Scientist: The starting design is an antibody Fv against a GntR C-terminal domain-containing protein from Nocardioidaceae.

Target: MTPTRLIDDLNVLHASFVEGVNRAAGDGDLARAVELARQYDLEATRMVAEREGKAHLLPLRTRTAA

Starting design: VH: EVQLVESGGGLVKPGGSLRLSCAASGFFFQIIPMHWVRQTPEKRLEWVATIYSTGRTTYFPDSVKGRFTISRDNAKNSLYLQMNSLRAEDTAVYYCARESYSYSSGGGIGMDVWGQGTTVTVSS VL: DIVMTQTPLSLSVTPGQPASISCKSSQRLLHSDGNNYLNWYLQKPGQSPQLLIYYASNRASGVPDRFSGSGSGTDFTLKISRVEAEDVGVYYCMQAFEWPITFGGGTKVEIK

In silico complex, binder last:
Amino acid sequence: MTPTRLIDDLNVLHASFVEGVNRAAGDGDLARAVELARQYDLEATRMVAEREGKAHLLPLRTRTAA
Amino acid sequence: EVQLVESGGGLVKPGGSLRLSCAASGFFFQIIPMHWVRQTPEKRLEWVATIYSTGRTTYFPDSVKGRFTISRDNAKNSLYLQMNSLRAEDTAVYYCARESYSYSSGGGIGMDVWGQGTTVTVSS
Amino acid sequence: DIVMTQTPLSLSVTPGQPASISCKSSQRLLHSDGNNYLNWYLQKPGQSPQLLIYYASNRASGVPDRFSGSGSGTDFTLKISRVEAEDVGVYYCMQAFEWPITFGGGTKVEIK
Repeated sequence: MTPTRLIDDLNVLHASFVEGVNRAAGDGDLARAVELARQYDLEATRMVAEREGKAHLLPLRTRTAA
Repeated sequence: EVQLVESGGGLVKPGGSLRLSCAASGFFFQIIPMHWVRQTPEKRLEWVATIYSTGRTTYFPDSVKGRFTISRDNAKNSLYLQMNSLRAEDTAVYYCARESYSYSSGGGIGMDVWGQGTTVTVSS
Repeated sequence: DIVMTQTPLSLSVTPGQPASISCKSSQRLLHSDGNNYLNWYLQKPGQSPQLLIYYASNRASGVPDRFSGSGSGTDFTLKISRVEAEDVGVYYCMQAFEWPITFGGGTKVEIK
């Protein structure tokens, strides 16, 4: 399995976020844009935490293997 | 407005395979983690799979790991569960559910919208 | 795996009276962010589960204020201040603290 670079994953997430904001702006729906920003931040934080070996600090943490 | 609609359930013999689909609408599916949860005939709820927004990160309980695969097609607002090597204990109503948005520093809060369910029966 | 134990298994309530459901976890659900990762769901007859309470005490959108959640750590309670006919169904707690996500066994609430 080839490791995926963190920046590549973040770029995919960012592209999805930009598309969502453009749709929300087109609809004049500022509240939806704010919710998208919050979800984007959550997902990006999770990706970084997993890559830095800090997944145990996330709400759904991995049990330590015996 | 927000809707999740499961399909693909049916009767299958042990050792068989089945593919479930979940069609999402009314929200920006691409950035939302998704789950599958099943309800056994005894009405017990069991989480069976999670997939994060990009589709690359997935989690499964030991009971289905290696037999079930979860995937998503963000362009089609669709979530899938591929079930292989089915067993009688996999008999259940299968729900798809979306992850709730985070309102705090704690992250996601779990499943706030569930579909109507699709029934899988594994029987000789 | 975190085991979620609900009591009672069933509850028969006179309309207008309070109801209380207990959920106990085999491990603490209080995260370093200050939140208890415990949700409550209601499954009405013939319907899919619906979210009632998240983070132990926060009502989900559209949930009447007669529903309240409390508790911290390992002991959690869902209270209905005045049970109505529409509250009939099975109540489940769920932890989202640690993989695998697990549910309580359910508490059936009926009107007598």

How does it sit, numbering each chain sequentially?

Colleague: The heavy chain lies across the target's helices, while the light chain holds the target loop from Leu58 to Arg63. Every structure and binding outcome here is computed rather than measured.

Scientist: The first round is light-chain Trp99Tyr. The tryptophan touches target Leu60 and Thr62 and hydrogen-bonds to the loop's backbone. Is the substitution enhancing, neutral or detrimental?

Colleague: Enhancing, by prediction, so this becomes the parent sequence. Tyrosine keeps the Leu60 contact and a backbone hydrogen bond to target Arg61. A smaller ring with a polar tip may fit better.

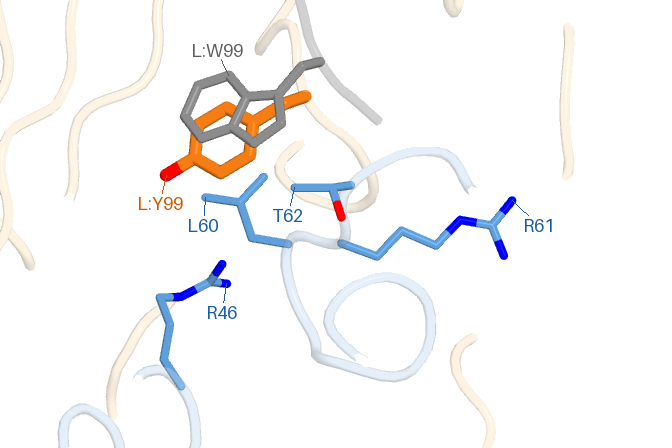
Light-chain Trp99Tyr near target Leu60, Arg61 and Thr62, with the old side chain gray, the new orange and target residues blue. Dashes in these pictures mark polar contacts in a single prediction; the text goes by what most predictions agree on, which may be fewer bonds.

Scientist: Heavy-chain Tyr59 hydrogen-bonds to target Arg46 and Glu50, and heavy-chain Tyr101 rests against target Glu35 and Gln39. Does Tyr59Ala/Tyr101Lys impair binding?

Colleague: Yes, predicted binding is severely impaired, and no reliable pose emerges. Losing either ring could be responsible.

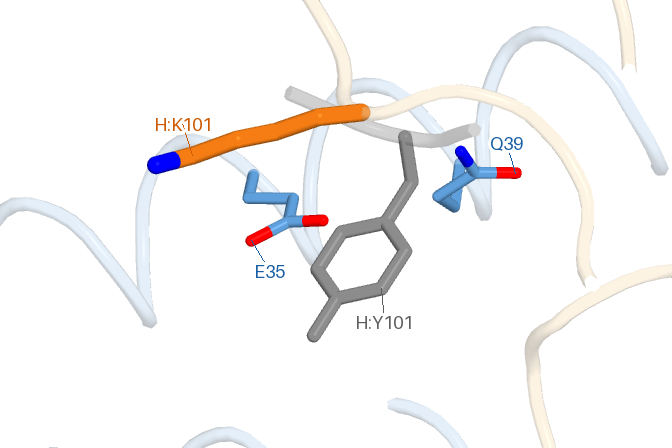
Heavy-chain Tyr101Lys near target Glu35 and Gln39.

Scientist: Light-chain Phe97 lies against target Arg61 and pairs with the loop's backbone. If the parent sequence acquires Phe97Val, which way does binding move?

Colleague: Sharply downward, in the prediction, with no settled placement. Valine may be too short to cover the arginine.

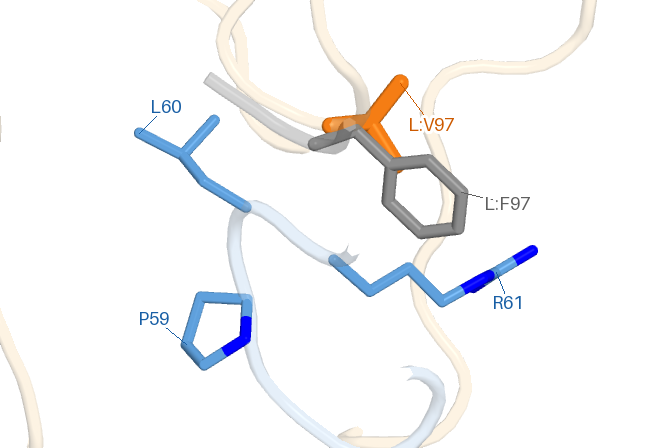
Light-chain Phe97Val near target Pro59, Leu60 and Arg61.

Scientist: Before I order heavy-chain Tyr101Leu, replacing the ring against target Glu35 and Gln39, does it hurt?

Colleague: Yes, predicted binding suffers badly, and the pose is uncertain. These polar neighbours probably suit tyrosine better than a purely hydrophobic side chain.

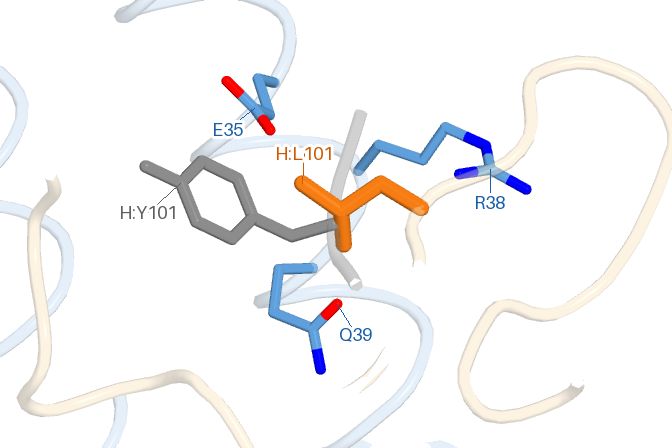
Heavy-chain Tyr101Leu near target Glu35, Arg38 and Gln39.

Scientist: Light-chain Glu98 forms salt bridges with target Arg61 and Arg63. Tell me if Glu98Asp compromises binding.

Colleague: Yes, modelled binding is heavily compromised, with no dependable pose. The charge is unchanged, so glutamate's extra reach seems to matter.

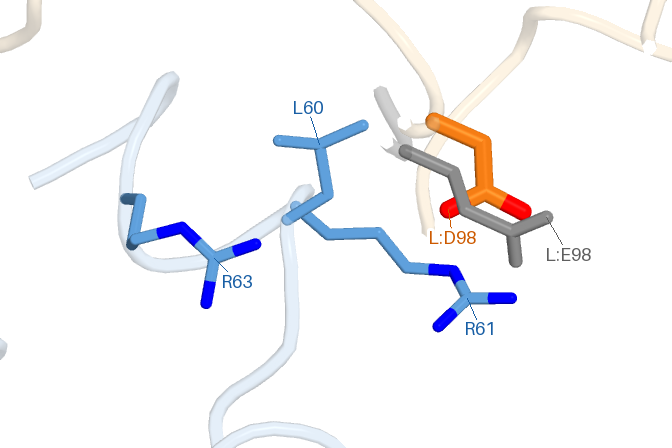
Light-chain Glu98Asp near target Arg61 and Arg63.

Scientist: Heavy-chain Tyr103 contacts target Arg38, and heavy-chain Gly108 grazes target Leu42. What does Tyr103Phe/Gly108Glu do, together with light-chain Glu98Gln at those salt bridges?

Colleague: It greatly weakens predicted binding and leaves the placement unresolved. Neutral glutamine cannot form salt bridges, though the other substitutions may contribute.

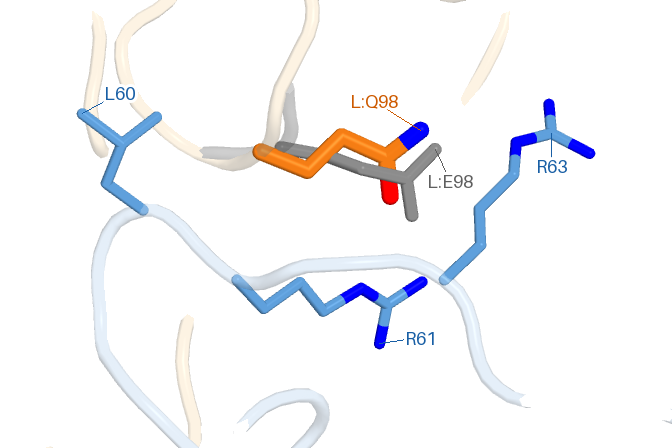
Light-chain Glu98Gln, laid onto the earlier design's pose, near target Arg61 and Arg63.

Scientist: Classify heavy-chain Gly108Phe with light-chain Asp33Val/Glu98Asp. The glycine and aspartate skim target Leu42 and Pro59 respectively, and the glutamate bridges the loop's arginines.

Colleague: Strongly detrimental, as computed, without a convincing pose. Glu98Asp is already damaging alone, so this says little about its companions.

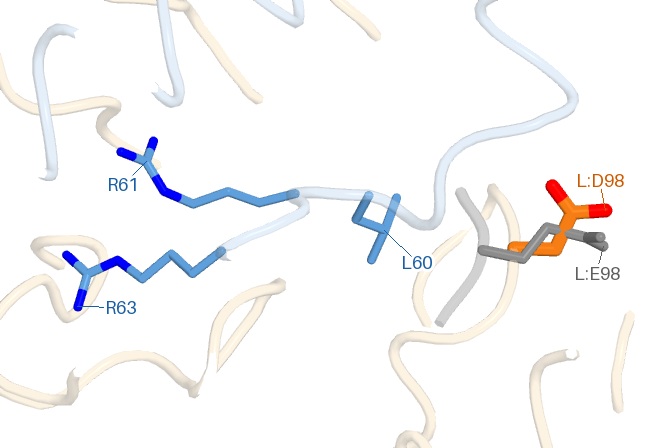
Light-chain Glu98Asp beside target Leu60, Arg61 and Arg63.

Scientist: Heavy-chain Ile31 nestles against target Leu13, Phe17 and Tyr40, while heavy-chain Ile109 makes no lasting contact. Does Ile31Leu/Ile109Tyr impair binding?

Colleague: No, predicted binding improves greatly, and this becomes the parent sequence. Leucine trades target Tyr40 for Leu36, and tyrosine reaches target Leu42, Pro59 and Leu60. Burying more hydrophobic surface probably helps, though neither substitution can take sole credit.

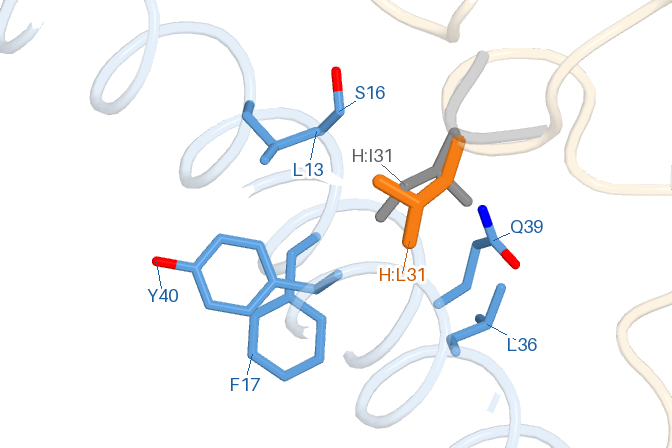
Heavy-chain Ile31Leu near target Leu13, Phe17, Leu36 and Tyr40.

Scientist: Heavy-chain Tyr52 leans on target Glu43 and Arg46, hydrogen-bonding to the latter. Where would Tyr52Thr move binding?

Colleague: Far downward, the prediction says, with no trustworthy pose. Threonine has a hydroxyl but presumably lacks the ring's reach and breadth.

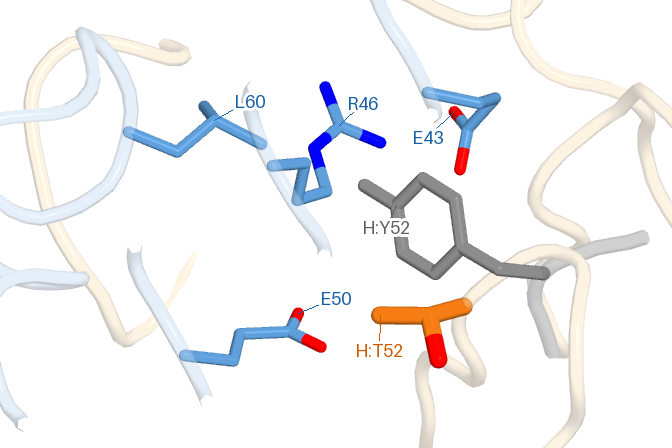
Heavy-chain Tyr52Thr near target Glu43 and Arg46.

Scientist: Light-chain Ala96 brushes target Leu60, and light-chain Glu98 contacts both loop arginines, bridging to target Arg61. Before I order Ala96Val/Glu98Tyr, does it hurt?

Colleague: Yes, expected binding suffers greatly. Tyrosine still touches both arginines but forms no salt bridge, and light-chain Asp1 loses its bridge to target Arg63. Valine makes only glancing contacts. Lost charge pairing is a plausible cause.

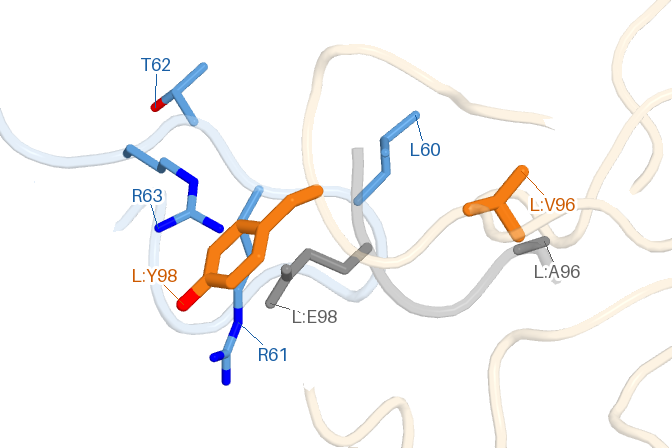
Light-chain Ala96Val/Glu98Tyr near target Leu60, Arg61 and Arg63.

Scientist: Light-chain Tyr99 sits against target Leu60 and bonds to the backbone of target Arg61. Tell me if Tyr99Asp compromises binding.

Colleague: Yes, severely, in the model. Aspartate gains a salt bridge to Arg61 but gives up the Leu60 packing, and heavy-chain Tyr52 loses its hydrogen bond to target Arg46. The new charge pair apparently cannot replace the ring.

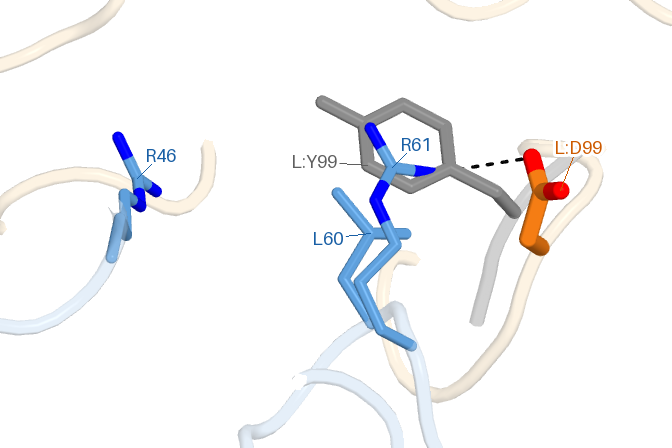
Light-chain Tyr99Asp near target Arg46, Leu60 and Arg61.

Scientist: What does light-chain Tyr99Phe do at that same spot?

Colleague: It weakens predicted binding. The local contacts survive, although heavy-chain contacts with target Val12 and Leu13 disappear. The hydroxyl seems useful, but the contacts don't show why.

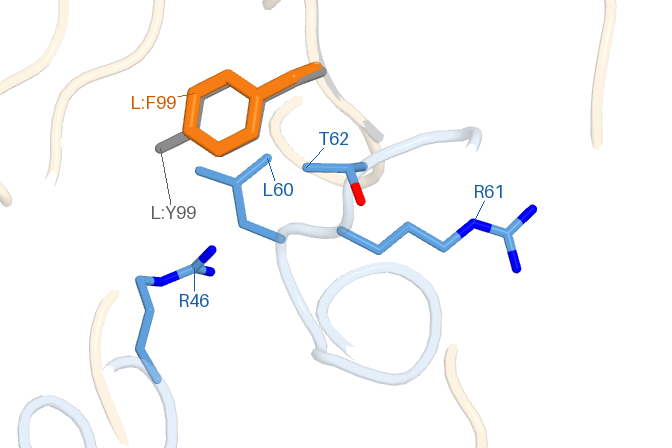
Light-chain Tyr99Phe near target Arg46, Leu60 and Arg61.

Scientist: Heavy-chain Tyr109 covers target Leu42, Pro59 and Leu60, and light-chain Ala96 just reaches that last leucine. How would you classify Tyr109Ile with Ala96Ser?

Colleague: Strongly detrimental, by prediction. Isoleucine makes no stable contact, while serine grazes Leu60 as alanine does. That points to the lost ring, without isolating it.

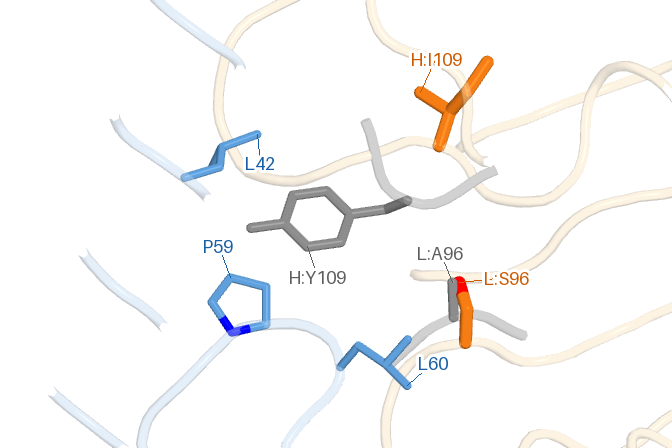
Heavy-chain Tyr109Ile and light-chain Ala96Ser near target Leu42, Pro59 and Leu60.

Scientist: Does heavy-chain Ile32Thr/Arg56Ser/Glu99Phe impair binding? The isoleucine skims target Leu36 and Gln39, the arginine touches target Thr4 and forms a salt bridge with target Asp9, and the glutamate has no consistent contact.

Colleague: No, predicted binding improves, and all three enter the parent sequence. Serine and heavy-chain Thr54 hydrogen-bond to Asp9, phenylalanine meets target Leu60, and the new threonine brushes target Glu43. Extra cover for Leu60 and the hydrogen bonds may outweigh the lost salt bridge, but their shares are unknown.

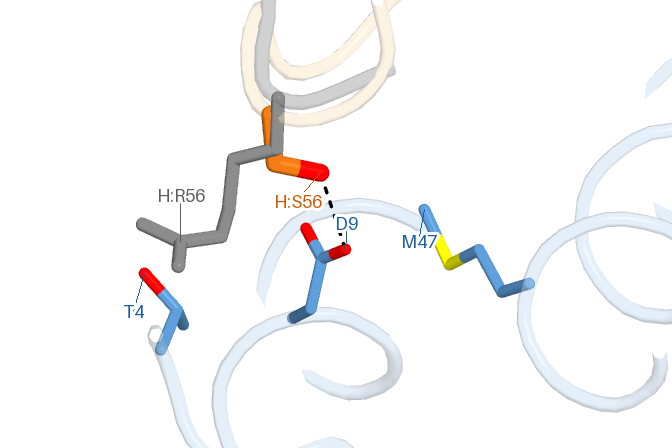
Heavy-chain Arg56Ser near target Thr4, Asp9 and Met47.

Scientist: Heavy-chain Leu31 now touches target Leu13, Phe17, Leu36 and Gln39, and heavy-chain Tyr109 covers target Pro59 and Leu60. Which way would Leu31Ile/Tyr109Ile move binding?

Colleague: Downward, as modelled. Heavy-chain Ile31 exchanges target Leu36 and Gln39 for Tyr40, and heavy-chain Ile109 keeps both loop contacts. Light-chain His31 loses a hydrogen bond to the backbone of target Leu57. Leucine and tyrosine, taken together, probably fit more snugly.

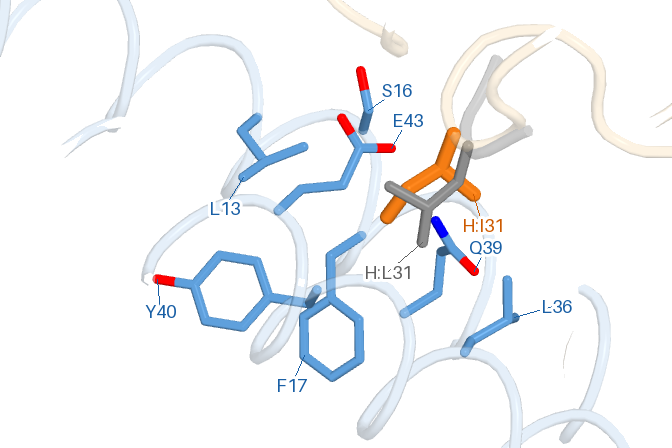
Heavy-chain Leu31Ile near target Leu13, Phe17, Leu36 and Tyr40.

Scientist: Before I order heavy-chain Pro33Leu with light-chain Glu98Ala/Ile101Val, does it hurt? The proline contacts target Glu43, the glutamate bridges target Arg61 and Arg63, and the isoleucine touches target Leu60.

Colleague: Yes, computed binding suffers badly, and no clear pose remains. Losing the salt bridges is a likely contributor, though all three substitutions could matter.

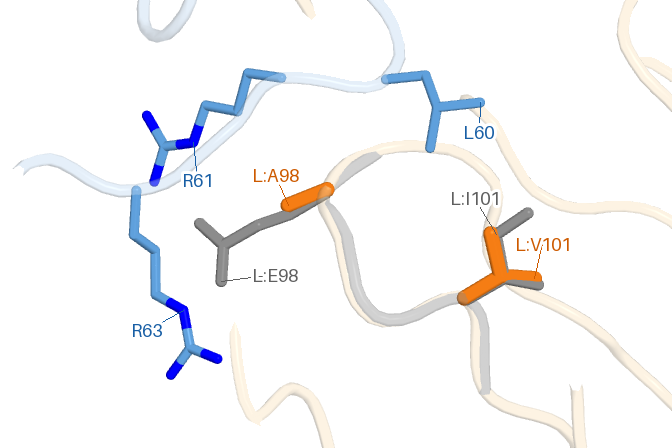
Light-chain Glu98Ala/Ile101Val, laid onto the earlier design's pose, near target Leu60, Arg61 and Arg63.

Scientist: Heavy-chain Tyr59 hydrogen-bonds to target Arg46 and Glu50 and touches target Thr62. Tell me if Tyr59Gln compromises binding.

Colleague: Yes, predicted binding falls steeply. Glutamine holds no steady contact, and the binder shifts. The tyrosine probably braces the target's helix and loop together.

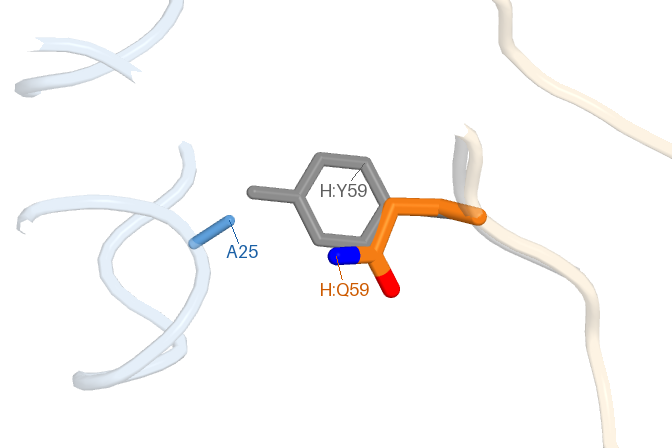
Heavy-chain Tyr59Gln, with the old binder laid onto the new pose and target Ala25 drawn.

Scientist: Which variant ranks highest overall?

Colleague: The one from round fourteen, predicted to bind far better than the start. It carries heavy-chain Ile31Leu/Ile32Thr/Arg56Ser/Glu99Phe/Ile109Tyr and light-chain Trp99Tyr.

Final design: VH: EVQLVESGGGLVKPGGSLRLSCAASGFFFQLTPMHWVRQTPEKRLEWVATIYSTGSTTYFPDSVKGRFTISRDNAKNSLYLQMNSLRAEDTAVYYCARFSYSYSSGGGYGMDVWGQGTTVTVSS VL: DIVMTQTPLSLSVTPGQPASISCKSSQRLLHSDGNNYLNWYLQKPGQSPQLLIYYASNRASGVPDRFSGSGSGTDFTLKISRVEAEDVGVYYCMQAFEYPITFGGGTKVEIK

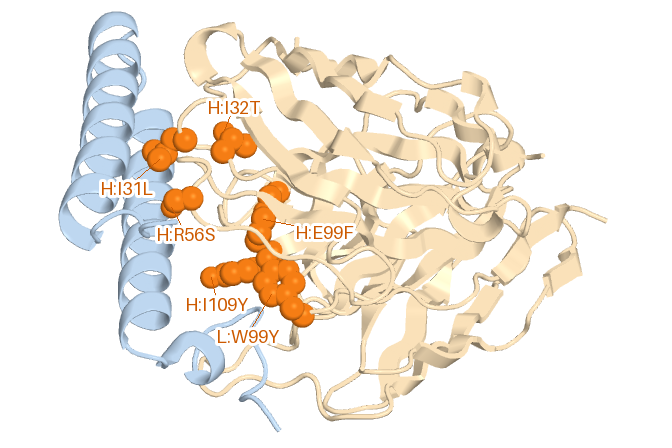
The whole final complex, with the target pale blue, the binder pale orange and side chains that differ from the start as orange spheres.

Scientist: So what does this target want from a binder?

Colleague: On the helices, the predictions favor tyrosines at heavy-chain 52, 59 and 101, whose rings offer broad surfaces with polar tips. They also favor heavy-chain Leu31 against target Leu13 and Phe17, in combination with heavy-chain Tyr109 over target Pro59 and Leu60. Heavy-chain Thr32, Ser56 and Phe99 are favored as a set.

Along the loop, they favor phenylalanine at light-chain 97, tyrosine at light-chain 99 and, between them, a glutamate long enough to reach target Arg61 and Arg63. They argue against shortening or neutralizing that acid, and against replacing the interface rings with non-aromatic side chains, even when a new salt bridge results.